Q: A loop proline, flanked by a histidine and a leucine, stands out in the site on this target, a stress-response A/B barrel domain-containing protein.

The target sequence is: MIRHTVLFKFKPDFPAADRAAWIQGLNRMEGNIPGLLSLTHGPDVLRQDRSFDYAIVADFNAVEDIDVYNFHPLHEPLKKYSFPNSEQIVAVDFTL

The starting minibinder, 82 residues long, is: SEALIRVLTEDIEAMIEFAKQLIAKLRESSKKDKEERLREIEALYKKVLAEELTAEEIEALYDRGVALFNEILAVYKEEMSQ

A model of the two together, with the target as the first chain:
């Protein structure tokens, strides 16, 4: 099993309607993408200097399933919300 | 919710676009059947655009579209692994 962890630091002008659409898209992926076992996401609650704004944590059967996820039509369109509206996106993929 | 309907509609559009790309790479013997699945997704999309549907009705069409797309994806993955 592979845990895919992604942290987002948003630009301050990320439109609220676009962020809401992005979150709805995240909610639709679990159970609908082959090899995706679970997906959890949410905003940071501590808001410290080192904190990012939002996290996605997804578990996969195998590393190959991450490629399927990345290019799946339920995931790929979400990049238009997150990429231009993020100051930074960082990730780690590790074995459970 | 406007955000939900927006995302569901965008996902169906992406399913159509990506299904065309996957089908183009299939063996000729698989194309006819998977083109029929794509036409079913296209019919669902036309309904979403043309009819005054509730959020629940759009979600049902979306769920059918996801199942149809994942059938095409499964055949693609099998053929690319051979």
């Amino acid at each position: 099993m592979i845990r895919h962890t992604v942290l987002f630091k948003f630009k301050p002008d990320f439109p609220a309607a676009d962020r809401a659409a992005w979150i709805q898209g995240l909610n639709r992926m679990e159970g609908n993408i082959p090899g995706l076992l679970s997906l959890t996401h949410g905003p940071d609650v501590l808001r410290q200097d080192r904190s990012f704004d939002y996290a996605i944590v997804a578990d996969f059967n195998a590393v190959e399933d991450i490629d399927v996820y990345n290019f799946h039509p339920l995931h790929e369109p979400l990049k238009k919300y997150s990429f231009p509206n993020s100051e930074q996106i960082v990730a780690v993929d590790f074995t459970l | 919710s406007e955000a939900l309907i927006r995302v569901l509609t965008e996902d169906i559009e992406a399913m159509i676009e990506f299904a065309k790309q996957l089908i183009a790479k299939l063996r000729e013997s698989s194309k006819k059947d998977k083109e029929e699945r794509l036409r079913e997704i296209e019919a669902l999309y036309k309904k979403v655009l043309a009819e005054e549907l509730t959020a629940e009705e759009i979600e049902a069409l979306y769920d059918r579209g996801v199942a149809l797309f994942n059938e095409i994806l499964a055949v693609y993955k099998e053929e690319m692994s051979q």

How do the two meet?

A: The binder's first and third helices lie against the target loop carrying His72, Pro73 and Leu74, and against neighbouring helices and loop residues. All structures and binding effects here come from computed models of the complex, not from measurement. Each step mutates the incumbent, the best design so far.

Q: What does L8K do in the binder's first helix?

A: The modelled interface deteriorates sharply. Leu8 rests against the target's Arg28, and the lysine variant has no reliable placement. Putting a positive charge beside an arginine is a plausible cause.

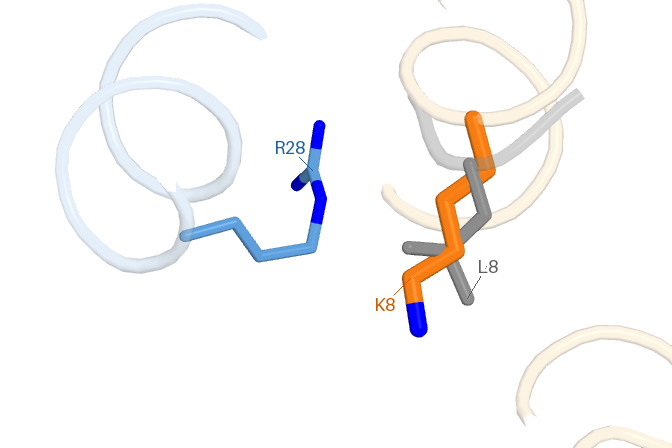
L8K is shown near target Arg28, with the old side chain gray, the new one orange and the target residue blue. Throughout, dashed lines are the polar contacts of just the one model drawn; the text follows the consensus of the predictions, so the two can differ.

Q: And A14G, further along that helix?

A: It brings a large deterioration. Ala14 fits against the target's Pro73 and Pro77, and with glycine the docking becomes uncertain. Glycine removes the contacting methyl group and tends to loosen helices, so either effect could be responsible.

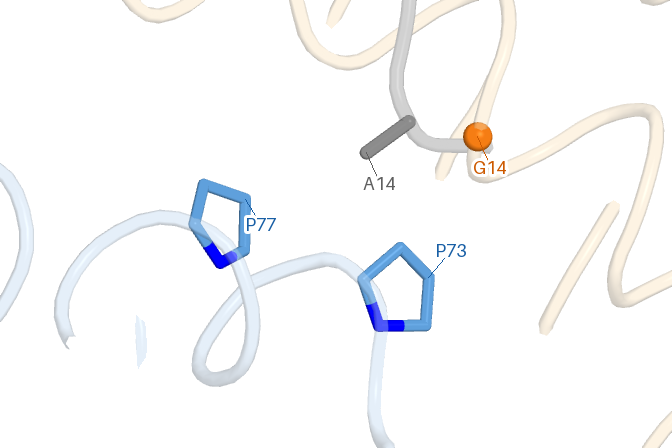
A14G is shown with target Pro73 and Pro77.

Q: How does V7Q fare?

A: The modelled interface deteriorates greatly. Val7, in the first helix, sits against the target's Ala21 and Gln24, while the variant finds no dependable binding position. This spot probably suits a compact nonpolar side chain better than a long polar one.

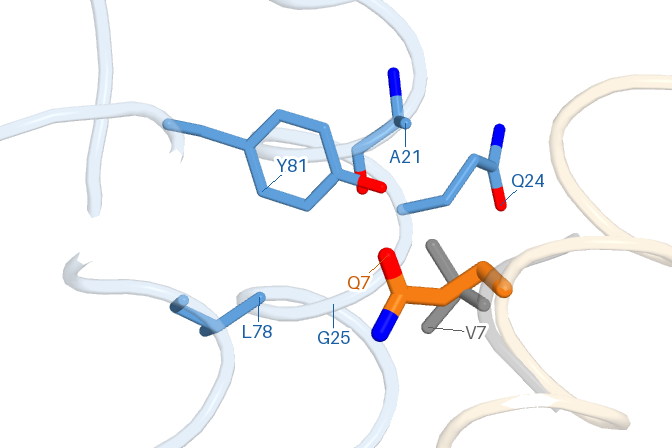
V7Q is overlaid on the earlier design's pose, with target Ala21, Gln24, Gly25, Leu78 and Tyr81.

Q: What about M15F+V66K, one mutation in each contacting helix?

A: Together they cause a severe deterioration. Met15 touches the target's Pro73, and Val66 its Asn32 and Leu74; the variant's contacts cannot be assigned with confidence. The ring might crowd the loop, or the lysine might bury a charge, but the step cannot separate them.

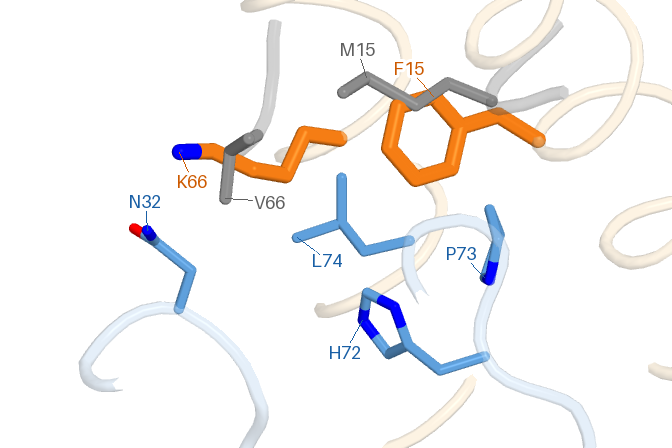
M15F+V66K is shown with target Asn32, His72, Pro73 and Leu74.

Q: What comes of E10M+F69K?

A: The modelled interface deteriorates markedly, leaving no trustworthy pose. Glu10 forms a salt bridge with the target's Lys80 and a hydrogen bond to its Tyr81, while Phe69, in the third helix, covers its His72 and Pro73. A charge pair and an aromatic surface go at once, so neither takes the blame alone.

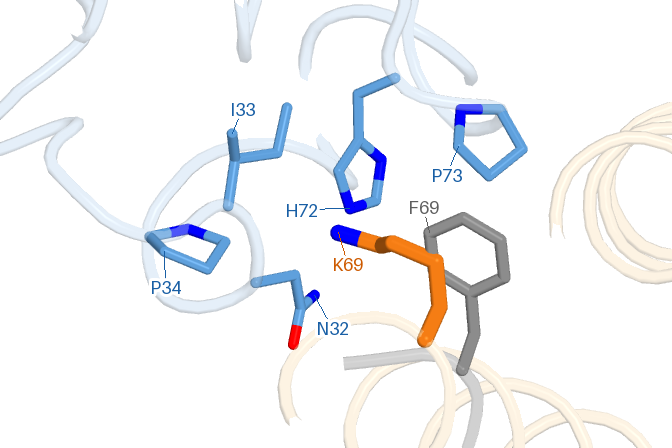
F69K is overlaid on the earlier design's pose, with target Asn32, Ile33, Pro34, His72 and Pro73.

Q: And Y62I+N70Y, both in the third helix?

A: The deterioration is large, and the starting design remains the incumbent. Tyr62 lies against the target's Arg28 and Leu74. Asn70 touches the target's Pro34 and hydrogen-bonds to its His72 and the backbone of its Asn32. The variant cannot be placed reliably. A bulky tyrosine may be unable to reproduce those bonds, though the isoleucine could also contribute.

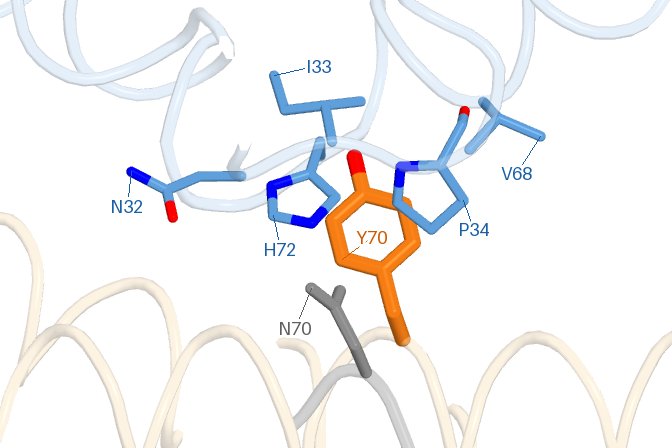
N70Y is overlaid on the earlier design's pose, with target Asn32, Ile33, Pro34, Val68 and His72.

Q: What does Y62H do alone?

A: The modelled interface improves greatly, and this variant becomes the incumbent. His62 only grazes the target's Arg28 and Leu74, where tyrosine makes fuller contact. The binder's Glu10 gains packing against target Tyr81, but its Glu59 loses a salt bridge to target Arg28, and its Lys77 loses packing against target Val68. A smaller ring may let the helices settle differently, although the contacts do not explain so large a gain.

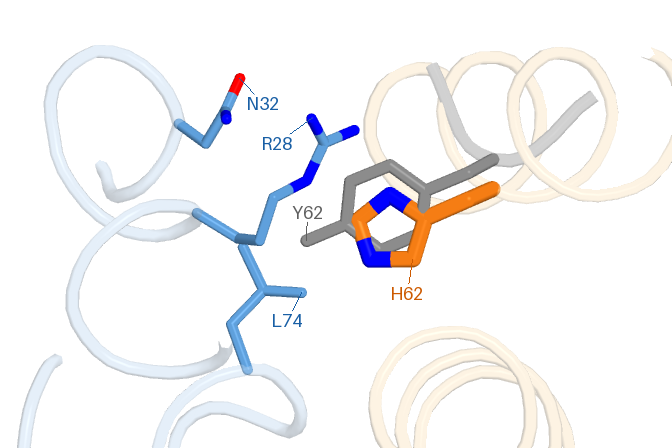
Y62H is shown with target Arg28, Asn32 and Leu74.

Q: With His62 carried forward, what about L4P?

A: It makes the modelled interface deteriorate sharply. Pro4 touches the target's Gln24 as leucine does, but the binder's Ala3, Val7 and Glu10 lose their packing against target Ala20, Gln24 and Tyr81, respectively. Proline lacks a backbone amide hydrogen and probably distorts the start of the first helix.

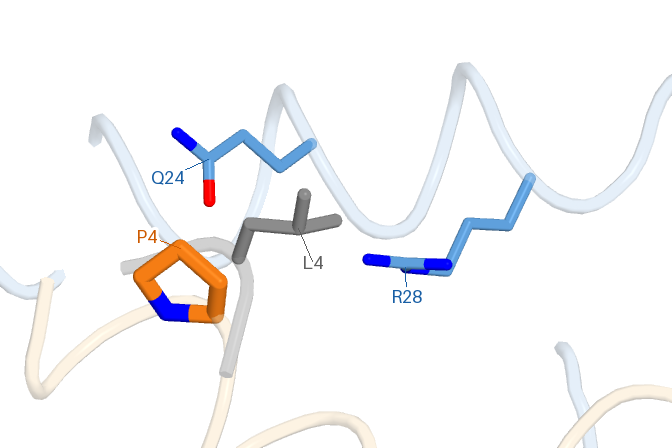
L4P is shown with target Gln24 and Arg28.

Q: How does D11L+V66Y compare?

A: The result is a steep deterioration. Asp11 and Val66 reach the target's Leu74 from different helices, and Val66 also meets its Asn32. No convincing arrangement emerges for the variant. Crowding around the target's leucine is possible, but neither mutation is tested alone.

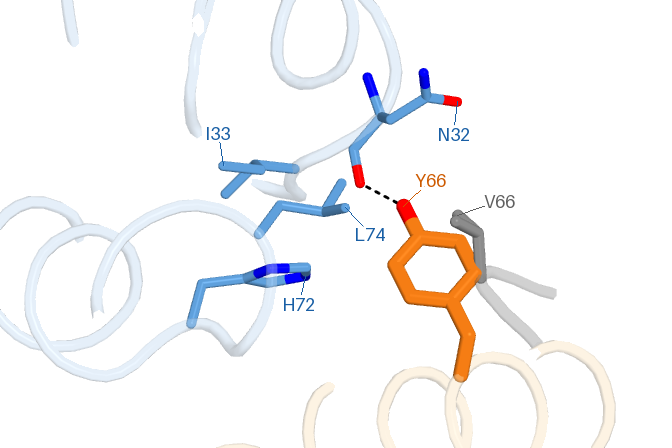
V66Y is shown with target Asn32, Ile33, His72 and Leu74.

Q: And D11Q+L53M?

A: The modelled interface improves, and both mutations join the incumbent. Gln11 keeps the contact with target Leu74, hydrogen-bonds to that residue's backbone and reaches target Pro77. The binder's Glu59 and His62 now lean on target Arg28, with His62 also hydrogen-bonding to it, while binder Arg6 loses packing against target Tyr81. Position 53, in a binder loop, has no lasting target contact before or after, so glutamine is the likelier contributor, though this step alone cannot establish that.

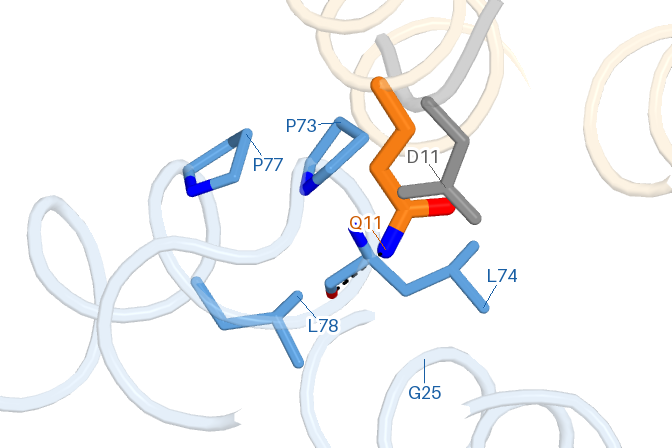
D11Q is shown with target Gly25, Pro73, Leu74, Pro77 and Leu78.

Q: What happens with R6S, in the first helix?

A: The modelled interface is essentially unchanged, and the incumbent keeps its arginine. Arg6 makes a salt bridge with the target's Asp18 and a hydrogen bond to its Tyr81, whereas serine merely brushes that tyrosine. Those bonds may add little because water competes for them.

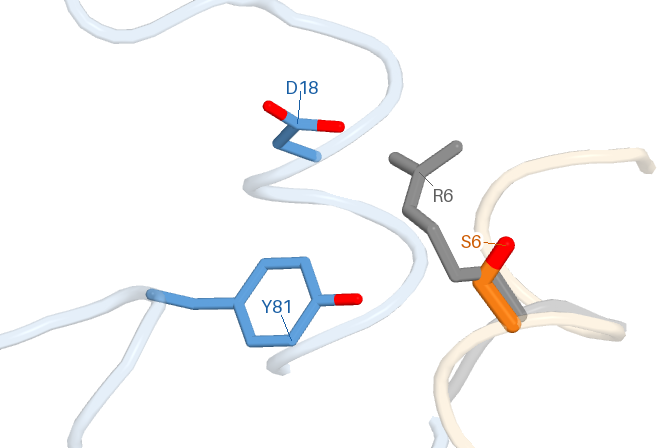
R6S is shown with target Asp18 and Tyr81.

Q: What about Q11D, restoring the aspartate while keeping Met53?

A: The modelled interface deteriorates, so Gln11 stays. Asp11 still touches target Leu74 but loses the backbone hydrogen bond and the contact with target Pro77. The recent gains at target Arg28 also vanish, although binder Arg6 regains its packing on target Tyr81. This isolates position 11 and suggests that glutamine's longer reach and its ability to donate a hydrogen bond matter.

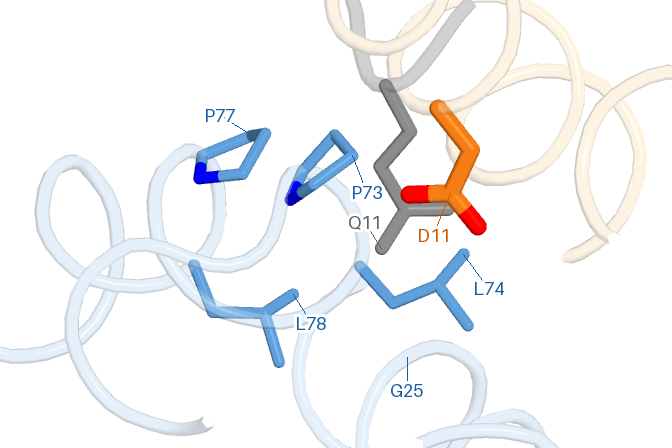
Q11D is shown with target Gly25, Pro73, Leu74, Pro77 and Leu78.

Q: How does F69N turn out?

A: It produces a deterioration. Phe69 lies across the target's His72 and Pro73, but asparagine hardly reaches the proline. The binder's Phe18 also slips off target His72 and Glu76, and its Glu59 stops packing against target Arg28, though its Met15 gains contact with target Leu74. The broad ring at position 69 seems to help seat both helices on this loop.

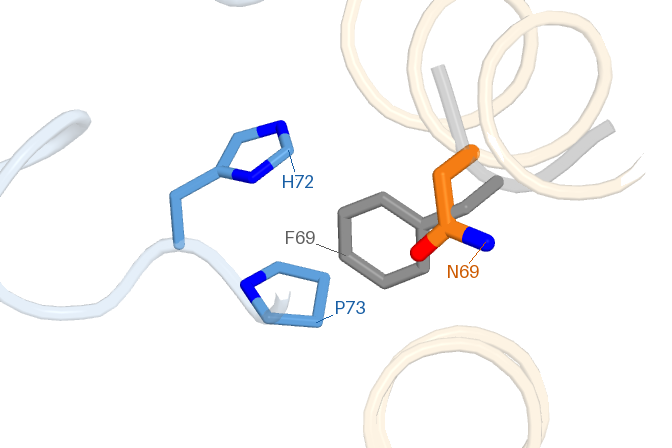
F69N is shown with target His72 and Pro73.

Q: And K77M, near the end of the third helix?

A: With this mutation the modelled interface improves, giving a new incumbent. Lys77 only skims the target's Pro34, Asp65 and Val68, and Met77 has no persistent target contact. Target Arg28 loses its packing with binder Glu59 and its hydrogen bond with binder His62. The contacts do not account for the gain.

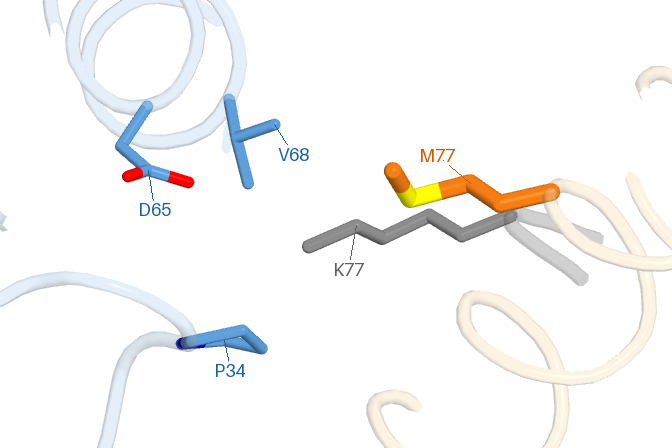
K77M is shown with target Pro34, Asp65 and Val68.

Q: What does N70Q do?

A: The modelled interface deteriorates. Asn70 hydrogen-bonds to the target's His72 and Asn32 backbone, while Gln70 keeps only a faint contact with its Pro34. The amide group is the same, so the extra methylene probably carries it out of position.

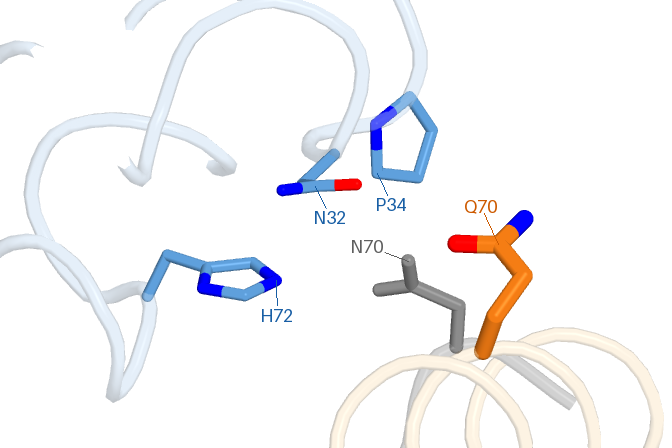
N70Q is shown with target Asn32, Pro34 and His72.

Q: And F18M, in the first helix?

A: The modelled interface holds about level, and Phe18 is retained. Methionine preserves the contacts with target Pro73 and Glu76 but drops the one with target His72. A flexible nonpolar chain apparently does much of the ring's job.

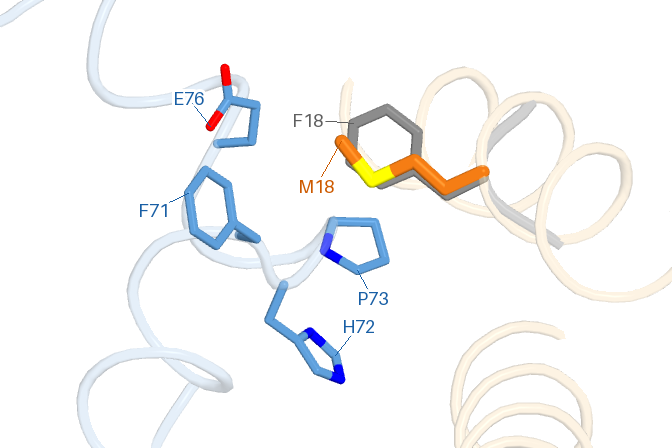
F18M is shown with target Phe71, His72, Pro73 and Glu76.

Q: Which design stands best overall?

A: It is the one carrying D11Q+L53M+Y62H+K77M, whose modelled interface is confidently predicted and greatly improved over the start.

Its sequence is: SEALIRVLTEQIEAMIEFAKQLIAKLRESSKKDKEERLREIEALYKKVLAEEMTAEEIEALHDRGVALFNEILAVYMEEMSQ

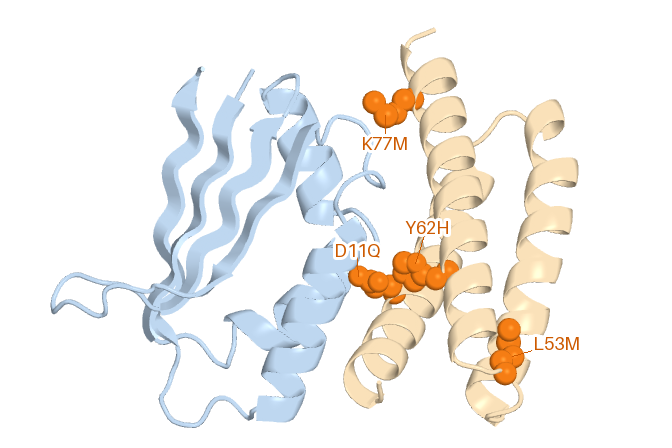
The final complex is shown with the target pale blue, the binder pale orange and the side chains that differ from the start as orange spheres.

Q: What does this target want from a binder?

A: The predictions favor nonpolar cover around the target's His72, Pro73 and Leu74, supplied by the binder's Ala14, Met15, Phe18, Val66 and Phe69, with methionine tolerated at 18. They also favor binder amides of the proper length: Gln11 for the backbone of target Leu74, and Asn70 for target His72 and the Asn32 backbone.

Along the binder's first helix, they prefer nonpolar Val7 and Leu8. Glu10 pairs with target Lys80 and Tyr81, though its contribution is not isolated, and Arg6 appears replaceable. In the third helix, Glu59 and Asp63 form salt bridges with target Arg28 in the final model. Histidine is favored over tyrosine at 62 and methionine over lysine at 77, for reasons the contacts leave unclear.

The predictions argue against proline at binder position 4, glutamine at 7, lysine at 8 and glycine at 14, and against trading the ring at 69 for a small polar group or lengthening the amide at 70.